Mutations in a minibinder against a bacterial 3',5'-cyclic-AMP phosphodiesterase

Target phosphodiesterase: MSHQAIATAHPLQPLPPGAFRILQITDSHLYADPHGCLAGINTLQSFQAVLEQARALPAEMILATGDLVHDASPEGYQRVRDAFAALGLPVYCLPGNHDLPAVMSRCLDRDGITSPKLVSHGDWAIFLLDSTIPGEEGGRLAEEELDRLEQGLEQNPGKHALICLHHHPVPVGSAWMDRMALENPERFFGLLQRFPNVRGILWGHIHQTYDATYRDMRLMGSPSTCIQFTPRVDHFAIDNEPPGMRWLELFPDGRIRTGVQRLQRMPLGLDLSSVGY

Starting binder: MEGLDNIIKKLEKVEATGDIREIVRVFRFGYRYLLQVKNALNDAEREGEVSPEEMEELKKELRETILDVDERLKKYPDENIKKIREKVKSLLN

Structure prediction before any mutation:
């Protein structure tokens, strides 16, 4: 099931009418303290560096797929707001296991930064799911969330659907990470396979690139804007890969083109010997 | 609170593994969650969203959980655990 994408710089090309580009920016792990670090990396500085590269890539919106703030502080969310506001794009957020959903929504939802359950744009419906479980690293889609998703899919049969959540719904091959995956993937995929207009599933959480196809759905996991996790290992390990983001190009016929763009250089201070994050 | 109960269950489970690297990782998550809850309670108190009596009950529950976590951390001579313990104890201030 797993297929690793090529992590190369995106060539700037004009898109045909009706196609549009979106950016996925995820797992920024900001702190109230602007000097807060994760495995030696200043997460705010790393985030700002990724956003500077994002300025050069014309896009219609940003999908922020969770773990935006590491300590769930209002100040941390204010830093997320300030950084994203400078891009002048709509930003759509969903929570990760380090976010408290109510705090995230209260701090972020205004002036072009929101956490809706559904975004419609062109021929596409983009669903943003809450897969969090209070006090857990792993995720679950509650029946209420699945019912809302089902209803939204039933109401948008003429649109292509992109489904976004924080937790990975398939094993990525790292035992430590897969213990904190989406815990009800059979329920999730059982729902989605009833809707032939679902084109892709996009997630954060794994701090690494993942690209595969399952039936007619693209499966897409993405790097963090700060630290990356070594793929396919049994125990926690920090990868020596630069921070990055994912871009997606969504076409009127339901095709998805996508890739990862990373910083040219690793941020200073990375501690590969870290025993956790 | 469901999140506080989940944290304790999670810590019990990881301790049973005897895997010090996993224990460190999970206790770091536990500390961060406790801090998040503390901050959320302080914000709710400032905004007047919860009655004084209800707020005292929630703070008591948080304090009891912090103390339980601190007690569990005492058992480990690991230097990373000692650092986590100091952070957890600071939440009582």
């Amino acid at each position: 099931m797993s297929h690793q994408a090529i992590a190369t710089a995106h060539p700037l090309q004009p898109l045909p009418p009706g196609a549009f580009r979106i950016l996925q920016i995820t797992d920024s792990h900001l702190y109230a303290d602007p000097h807060g670090c994760l495995a030696g990396i200043n997460t705010l500085q790393s985030f700002q560096a990724v956003l500077e590269q994002a300025r050069a890539l014309p896009a219609e919106m940003i999908l922020a797929t969770g773990d935006l703030v590491h300590d769930a502080s209002p100040e941390g969310y204010q830093r997320v707001r300030d950084a994203f506001a400078a891009l002048g794009l709509p930003v759509y957020c969903l929570p990760g296991n380090h976010d408290l959903p109510a705090v995230m929504s209260r701090c972020l939802d205004r002036d072009g930064i929101t956490s809706p359950k559904l975004v419609s744009h062109g021929d596409w419906a983009i669903f943003l799911l809450d897969s969090t479980i209070p006090g857990e690293e792993g995720g679950r889609l509650a029946e209420e969330e699945l019912d809302r998703l089902e209803q939204g899919l039933e109401q948008n049969p003429g649109k292509h659907a992109l489904i976004c959540l924080h937790h990975h719904p398939v094993p990525v091959g790292s035992a430590w990470m897969d213990r904190m995956a989406l815990e009800n993937p059979e329920r999730f995929f059982g729902l989605l396979q009833r809707f032939p207009n679902v084109r892709g599933i996009l997630w954060g959480h794994i701090h690494q690139t993942y690209d595969a196809t399952y039936r007619d759905m693209r499966l897409m996991g993405s790097p963090s804007t700060c630290i990356q996790f070594t793929p396919r290992v049994d125990h926690f390990a920090i990868d020596n890969e630069p921070p990055g983001m994912r871009w997606l190009e969504l076409f009127p016929d339901g095709r998805i083109r996508t890739g990862v763009q990373r910083l040219q250089r690793m941020p200073l201070g990375l501690d590969l010997s870290s025993v956790g994050y | 609170m469901e999140g506080l109960d989940n944290i304790i269950k999670k810590l019990e489970k990881v301790e049973a593994t005897g895997d010090i690297r996993e224990i460190v990782r999970v206790f770091r998550f536990g500390y961060r969650y406790l801090l998040q809850v503390k901050n959320a309670l302080n914000d709710a108190e400032r905004e007047g969203e919860v009655s004084p009596e209800e707020m005292e009950e929630l703070k008591k529950e948080l304090r009891e959980t912090i103390l339980d976590v601190d007690e569990r951390l005492k058992k480990y001579p690991d230097e990373n655990i000692k650092k986590i313990r100091e952070k957890v104890k600071s939440l009582l201030n």

None of these binders has been made or assayed, so every structure and binding effect is a computed prediction.

1. Assume Y33M is introduced into the starting binder. Is binding predicted to drop? Result: Yes, it is predicted to drop steeply. On binder helix 2, Y33 rests against target loop residues L100, P134 and G135. With methionine there, the binder cannot be placed reliably on the target, so no new contacts can be read. The broad ring probably supplies a fit that a thin, flexible chain cannot. The starting binder remains the incumbent, the best design so far and the basis for the next variant.

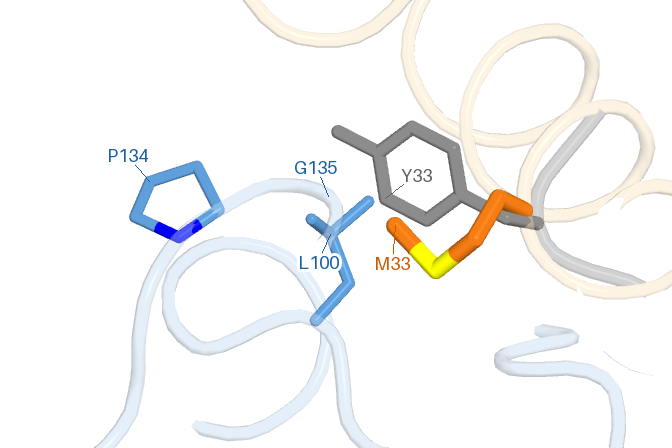
Y33M beside target L100, P134 and G135, with the old side chain gray, the new one orange and target residues blue. These views use one predicted model apiece and draw its polar contacts as dashes; some don't hold up in repeat predictions, and the text doesn't count them.

2. Evaluate F29Y+Q36S: better binder, worse binder, or equivalent? Result: A better binder, by prediction. Both mutations lie on helix 2. Y29 keeps the phenylalanine's contacts with target G135, E136 and E137, reaches H98, and hydrogen-bonds to the E136 backbone. S36 stays against target L100, gives up A72, and trades a hydrogen bond to the H98 backbone for one to the D71 backbone. Elsewhere, binder R21 settles against target H235 and binder R28 against target G276 and Y277, while binder R32 loses its bond to the Y277 backbone. The mutations arrive together, so neither can take the credit alone. Both are carried into the new incumbent.

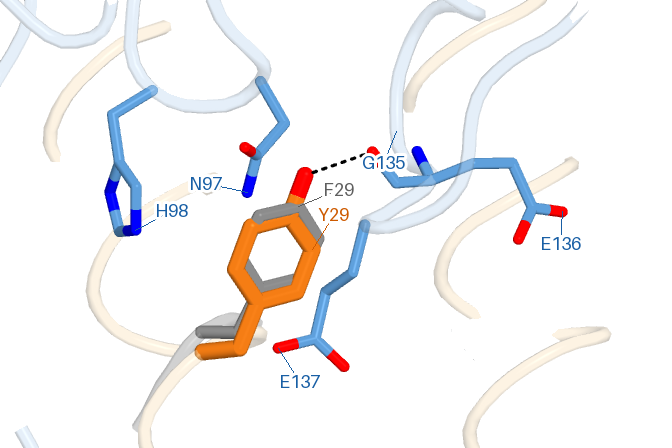
F29Y beside target N97, H98, G135, E136 and E137.

3. Categorise K10Q: affinity-enhancing, affinity-reducing, or affinity-neutral? Result: Predicted to be affinity-enhancing. On helix 1, K10 forms a salt bridge with target E137, whereas glutamine lies against neighbouring E136. The gain comes despite the lost bridge and a new approach of like charges between binder R25 and target R179. A neutral polar group may suit this spot better, but the contacts do not establish why. This variant becomes the incumbent.

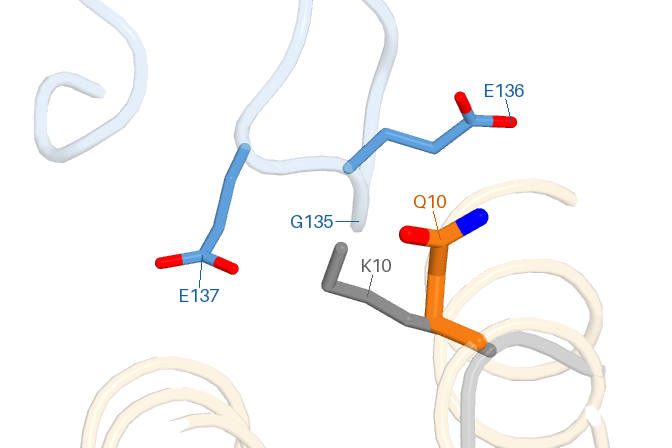
K10Q beside target G135, E136 and E137.

4. If you tried R32N, what outcome for binding would you anticipate? Result: A predicted improvement. At this helix 2 position, arginine and asparagine both touch target H70 and hydrogen-bond to it. The shorter side chain may make that bond with less loss of flexibility. Binder R25 also no longer sits close to target R179, which could ease repulsion. R32N joins the incumbent.

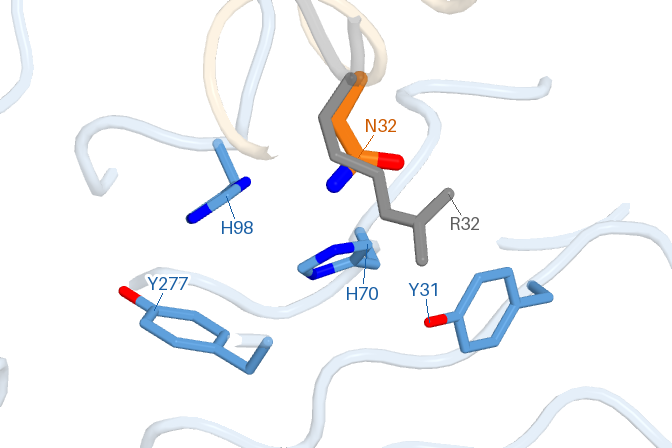
R32N beside target Y31, H70, H98 and Y277.

5. Does Q10R+Y29R weaken binding? Result: Yes, predicted binding is far weaker. R10 exchanges the glutamine's contact with target E136 for a salt bridge to E137. R29 still meets target H98 and E137, but loses contact with G135 and E136, along with the hydrogen bonds the incumbent's tyrosine makes to the N97 and E136 backbones. Removing the ring from these loops is a plausible cause, although the pair does not separate that from the return of positive charge at position 10. Neither mutation is kept.

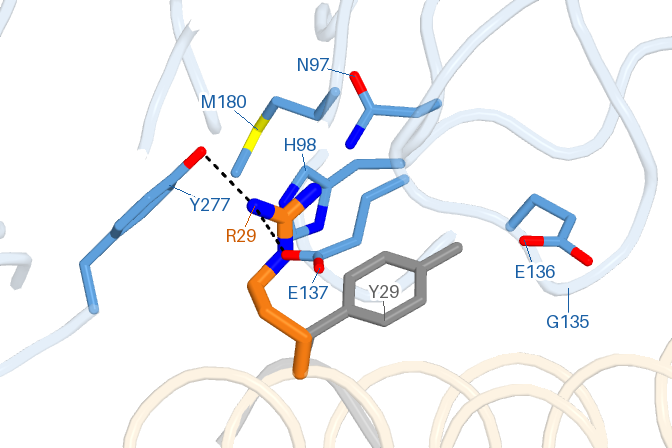
Y29R among target N97, H98, G135, E136, E137, M180 and Y277.

6. Does Y29F strengthen the binder's hold on the target? Result: No, predicted binding stays roughly where it was. Phenylalanine cannot hydrogen-bond to the backbones of target N97 and E136, yet it covers H98, G135, E136 and E137 just as tyrosine does. This suggests that the ring does the useful work and the hydroxyl adds little. The incumbent keeps Y29.

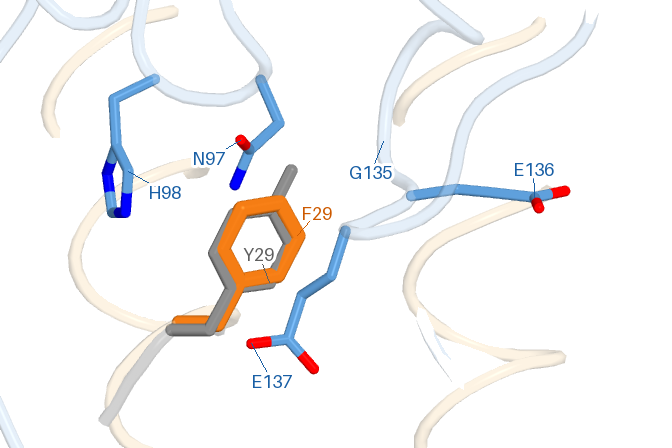
Y29F beside target N97, H98, G135, E136 and E137.

7. Assume N6K is introduced. Is binding predicted to drop? Result: Yes, a large drop is predicted. From helix 1, N6 hydrogen-bonds to the backbone of target P134 and nestles against G135 and E136. The lysine variant yields no trustworthy bound arrangement. Although a positive charge might seem suited to the nearby glutamates, this spot appears to need a short amide that fits against the loop backbone. The incumbent stands.

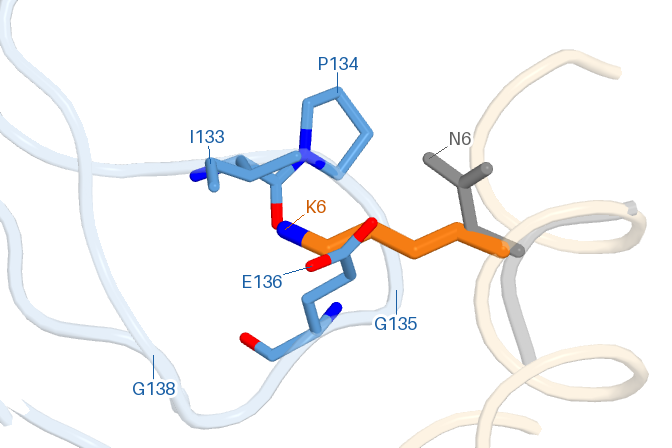
N6K, laid onto the earlier design's pose, beside target I133, P134, G135, E136 and G138.

8. Evaluate D43F: better binder, worse binder, or equivalent? Result: Computed to be a better binder. Toward the end of helix 2, D43 touches target P74 and forms a salt bridge with R106. Phenylalanine gives up the bridge but lies against both residues and also reaches V103 and C107, all in target helices. This patch seems to reward nonpolar contact more than charge pairing. Elsewhere, binder D19 gains a hydrogen bond to target H235, and binder V24 meets target V275. Binder N32 shifts its bond with target H70 to the backbone, and binder R28 leaves target Y277. D43F is carried forward.

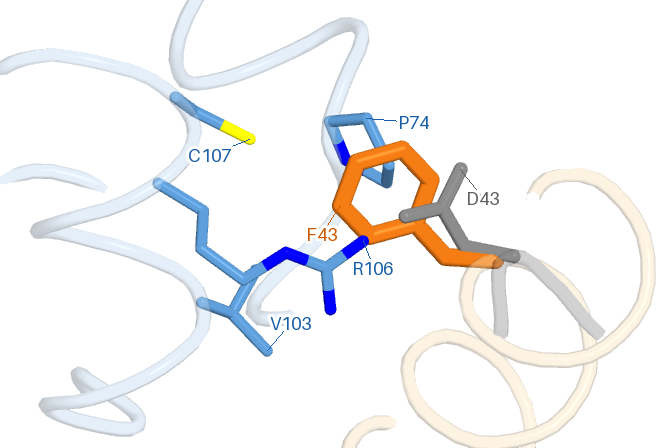
D43F beside target P74, V103, R106 and C107.

9. Categorise E22F: affinity-enhancing, affinity-reducing, or affinity-neutral? Result: Predicted to be affinity-neutral. Early in helix 2, E22 makes a salt bridge with target R179. Phenylalanine stays against R179 and adds contact with target W176 and H235. The added surface may roughly repay the lost charge pair. The incumbent keeps E22.

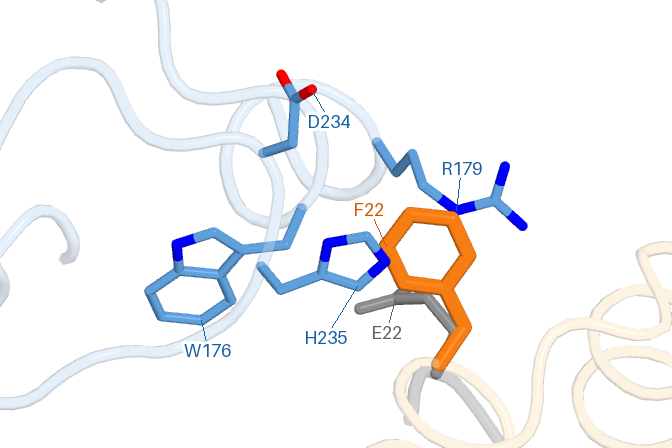
E22F beside target W176, R179, D234 and H235.

10. If you tried E47D+N80Y, what would you anticipate for binding? Result: Essentially no predicted change. Position 47, on helix 2, only grazes target R106 with either acid. On helix 4, N80 touches target V275, while tyrosine finds no lasting partner. Binder I7 gains contact with target G135 as binder V24 loses target V275. These look like small shifts at the margins, though opposing effects cannot be excluded. Neither mutation is kept.

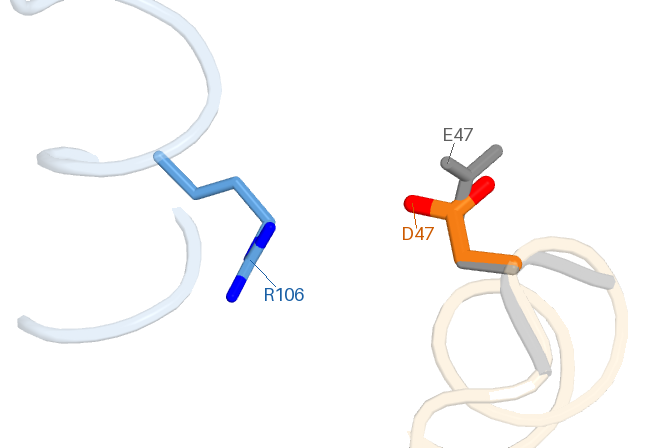
E47D beside target R106.

11. Does R28D weaken binding? Result: No, modelled binding looks unaffected. On helix 2, R28 leans on target G276, while the shorter aspartate just brushes G276 and Y277. Binder R21 also loses its hydrogen bond to target H235. Tolerance of a full charge reversal suggests that this contact with the target's tail contributes little. The incumbent is unchanged.

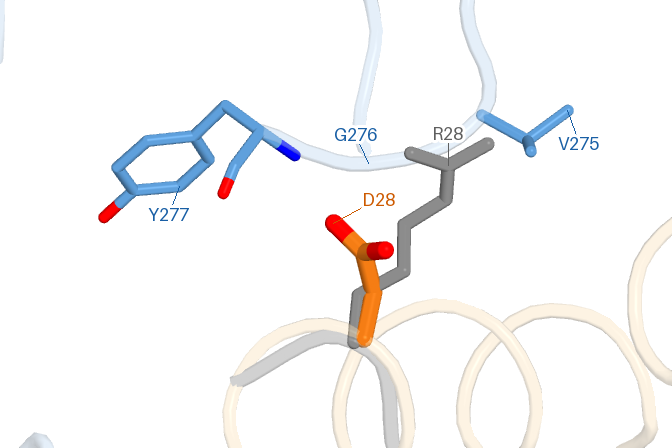
R28D beside target V275, G276 and Y277.

12. With F43 now in the binder, does Y29F strengthen its hold on the target? Result: No, computed binding stays about level. The hydrogen bond to the backbone of target E136 disappears, while the ring still meets H98, G135, E136 and E137. As in variant 6, the hydroxyl appears dispensable, perhaps because its bond to the target merely replaces one to water. Y29 stays in the incumbent.

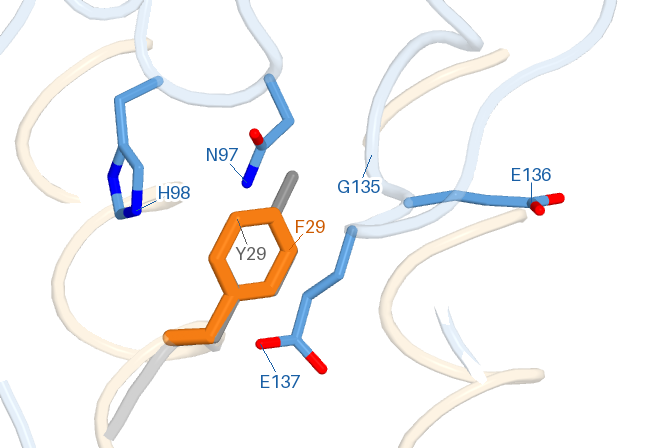
Y29F with target N97, H98, G135, E136 and E137 around it.

13. Assume A40I is introduced. Is binding predicted to drop? Result: Yes, it is predicted to drop. On helix 2, A40 sits just within reach of target L100 and V103. Isoleucine makes fuller contact with both, but binder S36 loses target L100 and binder R21 loses its hydrogen bond to target H235. The branched side chain may prop the helix away from the surface, so that even a nonpolar patch penalises the added bulk. The incumbent keeps A40.

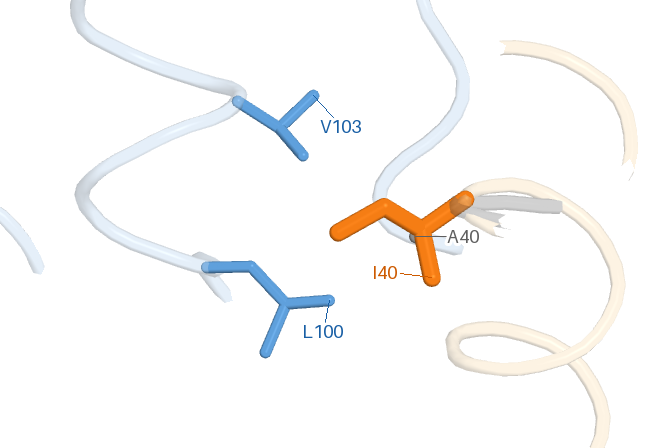
A40I beside target L100 and V103.

14. Evaluate V26K: better binder, worse binder, or equivalent? Result: Equivalent in predicted binding. V26, on helix 2, hardly reaches target E137, whereas lysine forms a salt bridge with it. Meanwhile, binder N6 and V24 lose contact with target E136 and V275 respectively, and binder D19 loses its hydrogen bond to target H235. Either these losses offset the bridge or the bridge is worth little. The mutation is not kept.

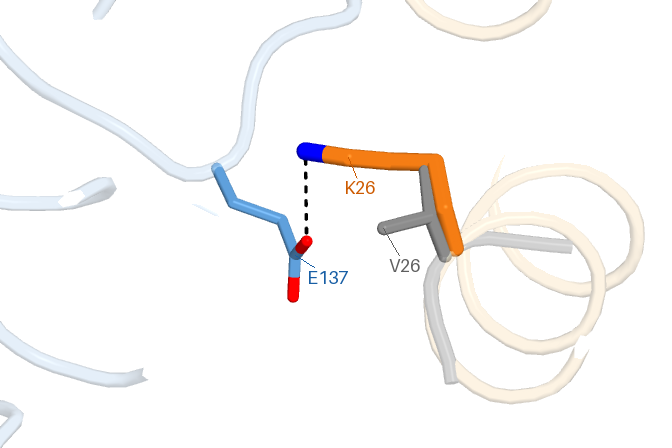
V26K beside target E137.

15. Categorise E22Y: affinity-enhancing, affinity-reducing, or affinity-neutral? Result: Expected to be affinity-neutral. Like phenylalanine in variant 9, tyrosine replaces the salt bridge to target R179 with ring contacts to W176, R179 and H235. It also hydrogen-bonds to the backbone of target D234, with no evident benefit. An acid and an aromatic ring seem to serve about equally here. The incumbent retains E22.

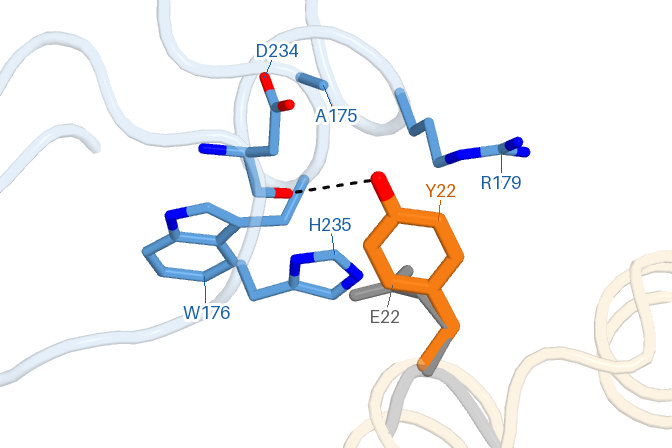
E22Y beside target A175, W176, R179, D234 and H235.

16. If you tried F43L, what outcome for binding would you anticipate? Result: Essentially no change is predicted. Leucine still meets target P74 and R106 but falls short of V103 and C107, and binder R46 loses its salt bridge to target E75. The advantage over aspartate therefore probably comes from placing a nonpolar group against target P74 and R106, with the ring's extra reach optional. The incumbent keeps F43.

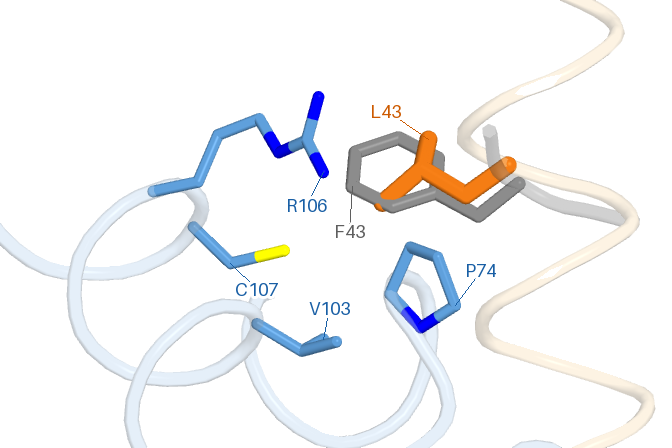
F43L beside target P74, V103, R106 and C107.

The best design overall is variant 8, which carries K10Q+F29Y+R32N+Q36S+D43F. It is predicted to bind far better than the starting binder, and its interface is modelled with confidence.

Final binder: MEGLDNIIKQLEKVEATGDIREIVRVFRYGYNYLLSVKNALNFAEREGEVSPEEMEELKKELRETILDVDERLKKYPDENIKKIREKVKSLLN

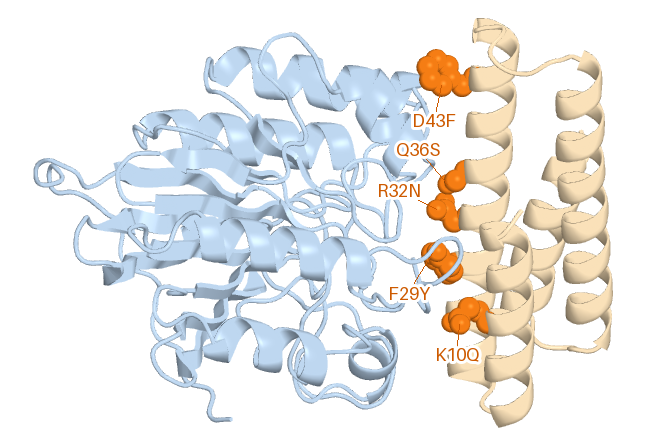
The whole final complex, with the target pale blue, the binder pale orange and the side chains that differ from the start as orange spheres.

The predictions favor a binder that lays helix 2 across the target while helix 1 helps grip the target loop from P134 to E137. At that loop they favor a short amide at binder position 6, tyrosine at 33, and an aromatic ring at 29, where phenylalanine and tyrosine do about equally well. Glutamine is preferred to lysine at binder position 10, and asparagine to arginine at 32, which faces target H70. Farther along helix 2, they favor a small residue at 40 and a nonpolar one, phenylalanine or leucine, at 43. Serine fits at 36, though its own contribution is not isolated. Binder positions 22, 26 and 28 tolerate the replacements tried, as do 47 and 80 when changed together.

The changes to avoid, according to these predictions, are lysine at binder position 6, methionine at 33, isoleucine at 40, and arginines placed together at 10 and 29. No variant that adds a salt bridge at the mutated position improves predicted binding, and both K10Q and D43F improve it while giving one up. This target appears to reward side chains that fit its loops and nonpolar patches closely more than those that simply match its charges.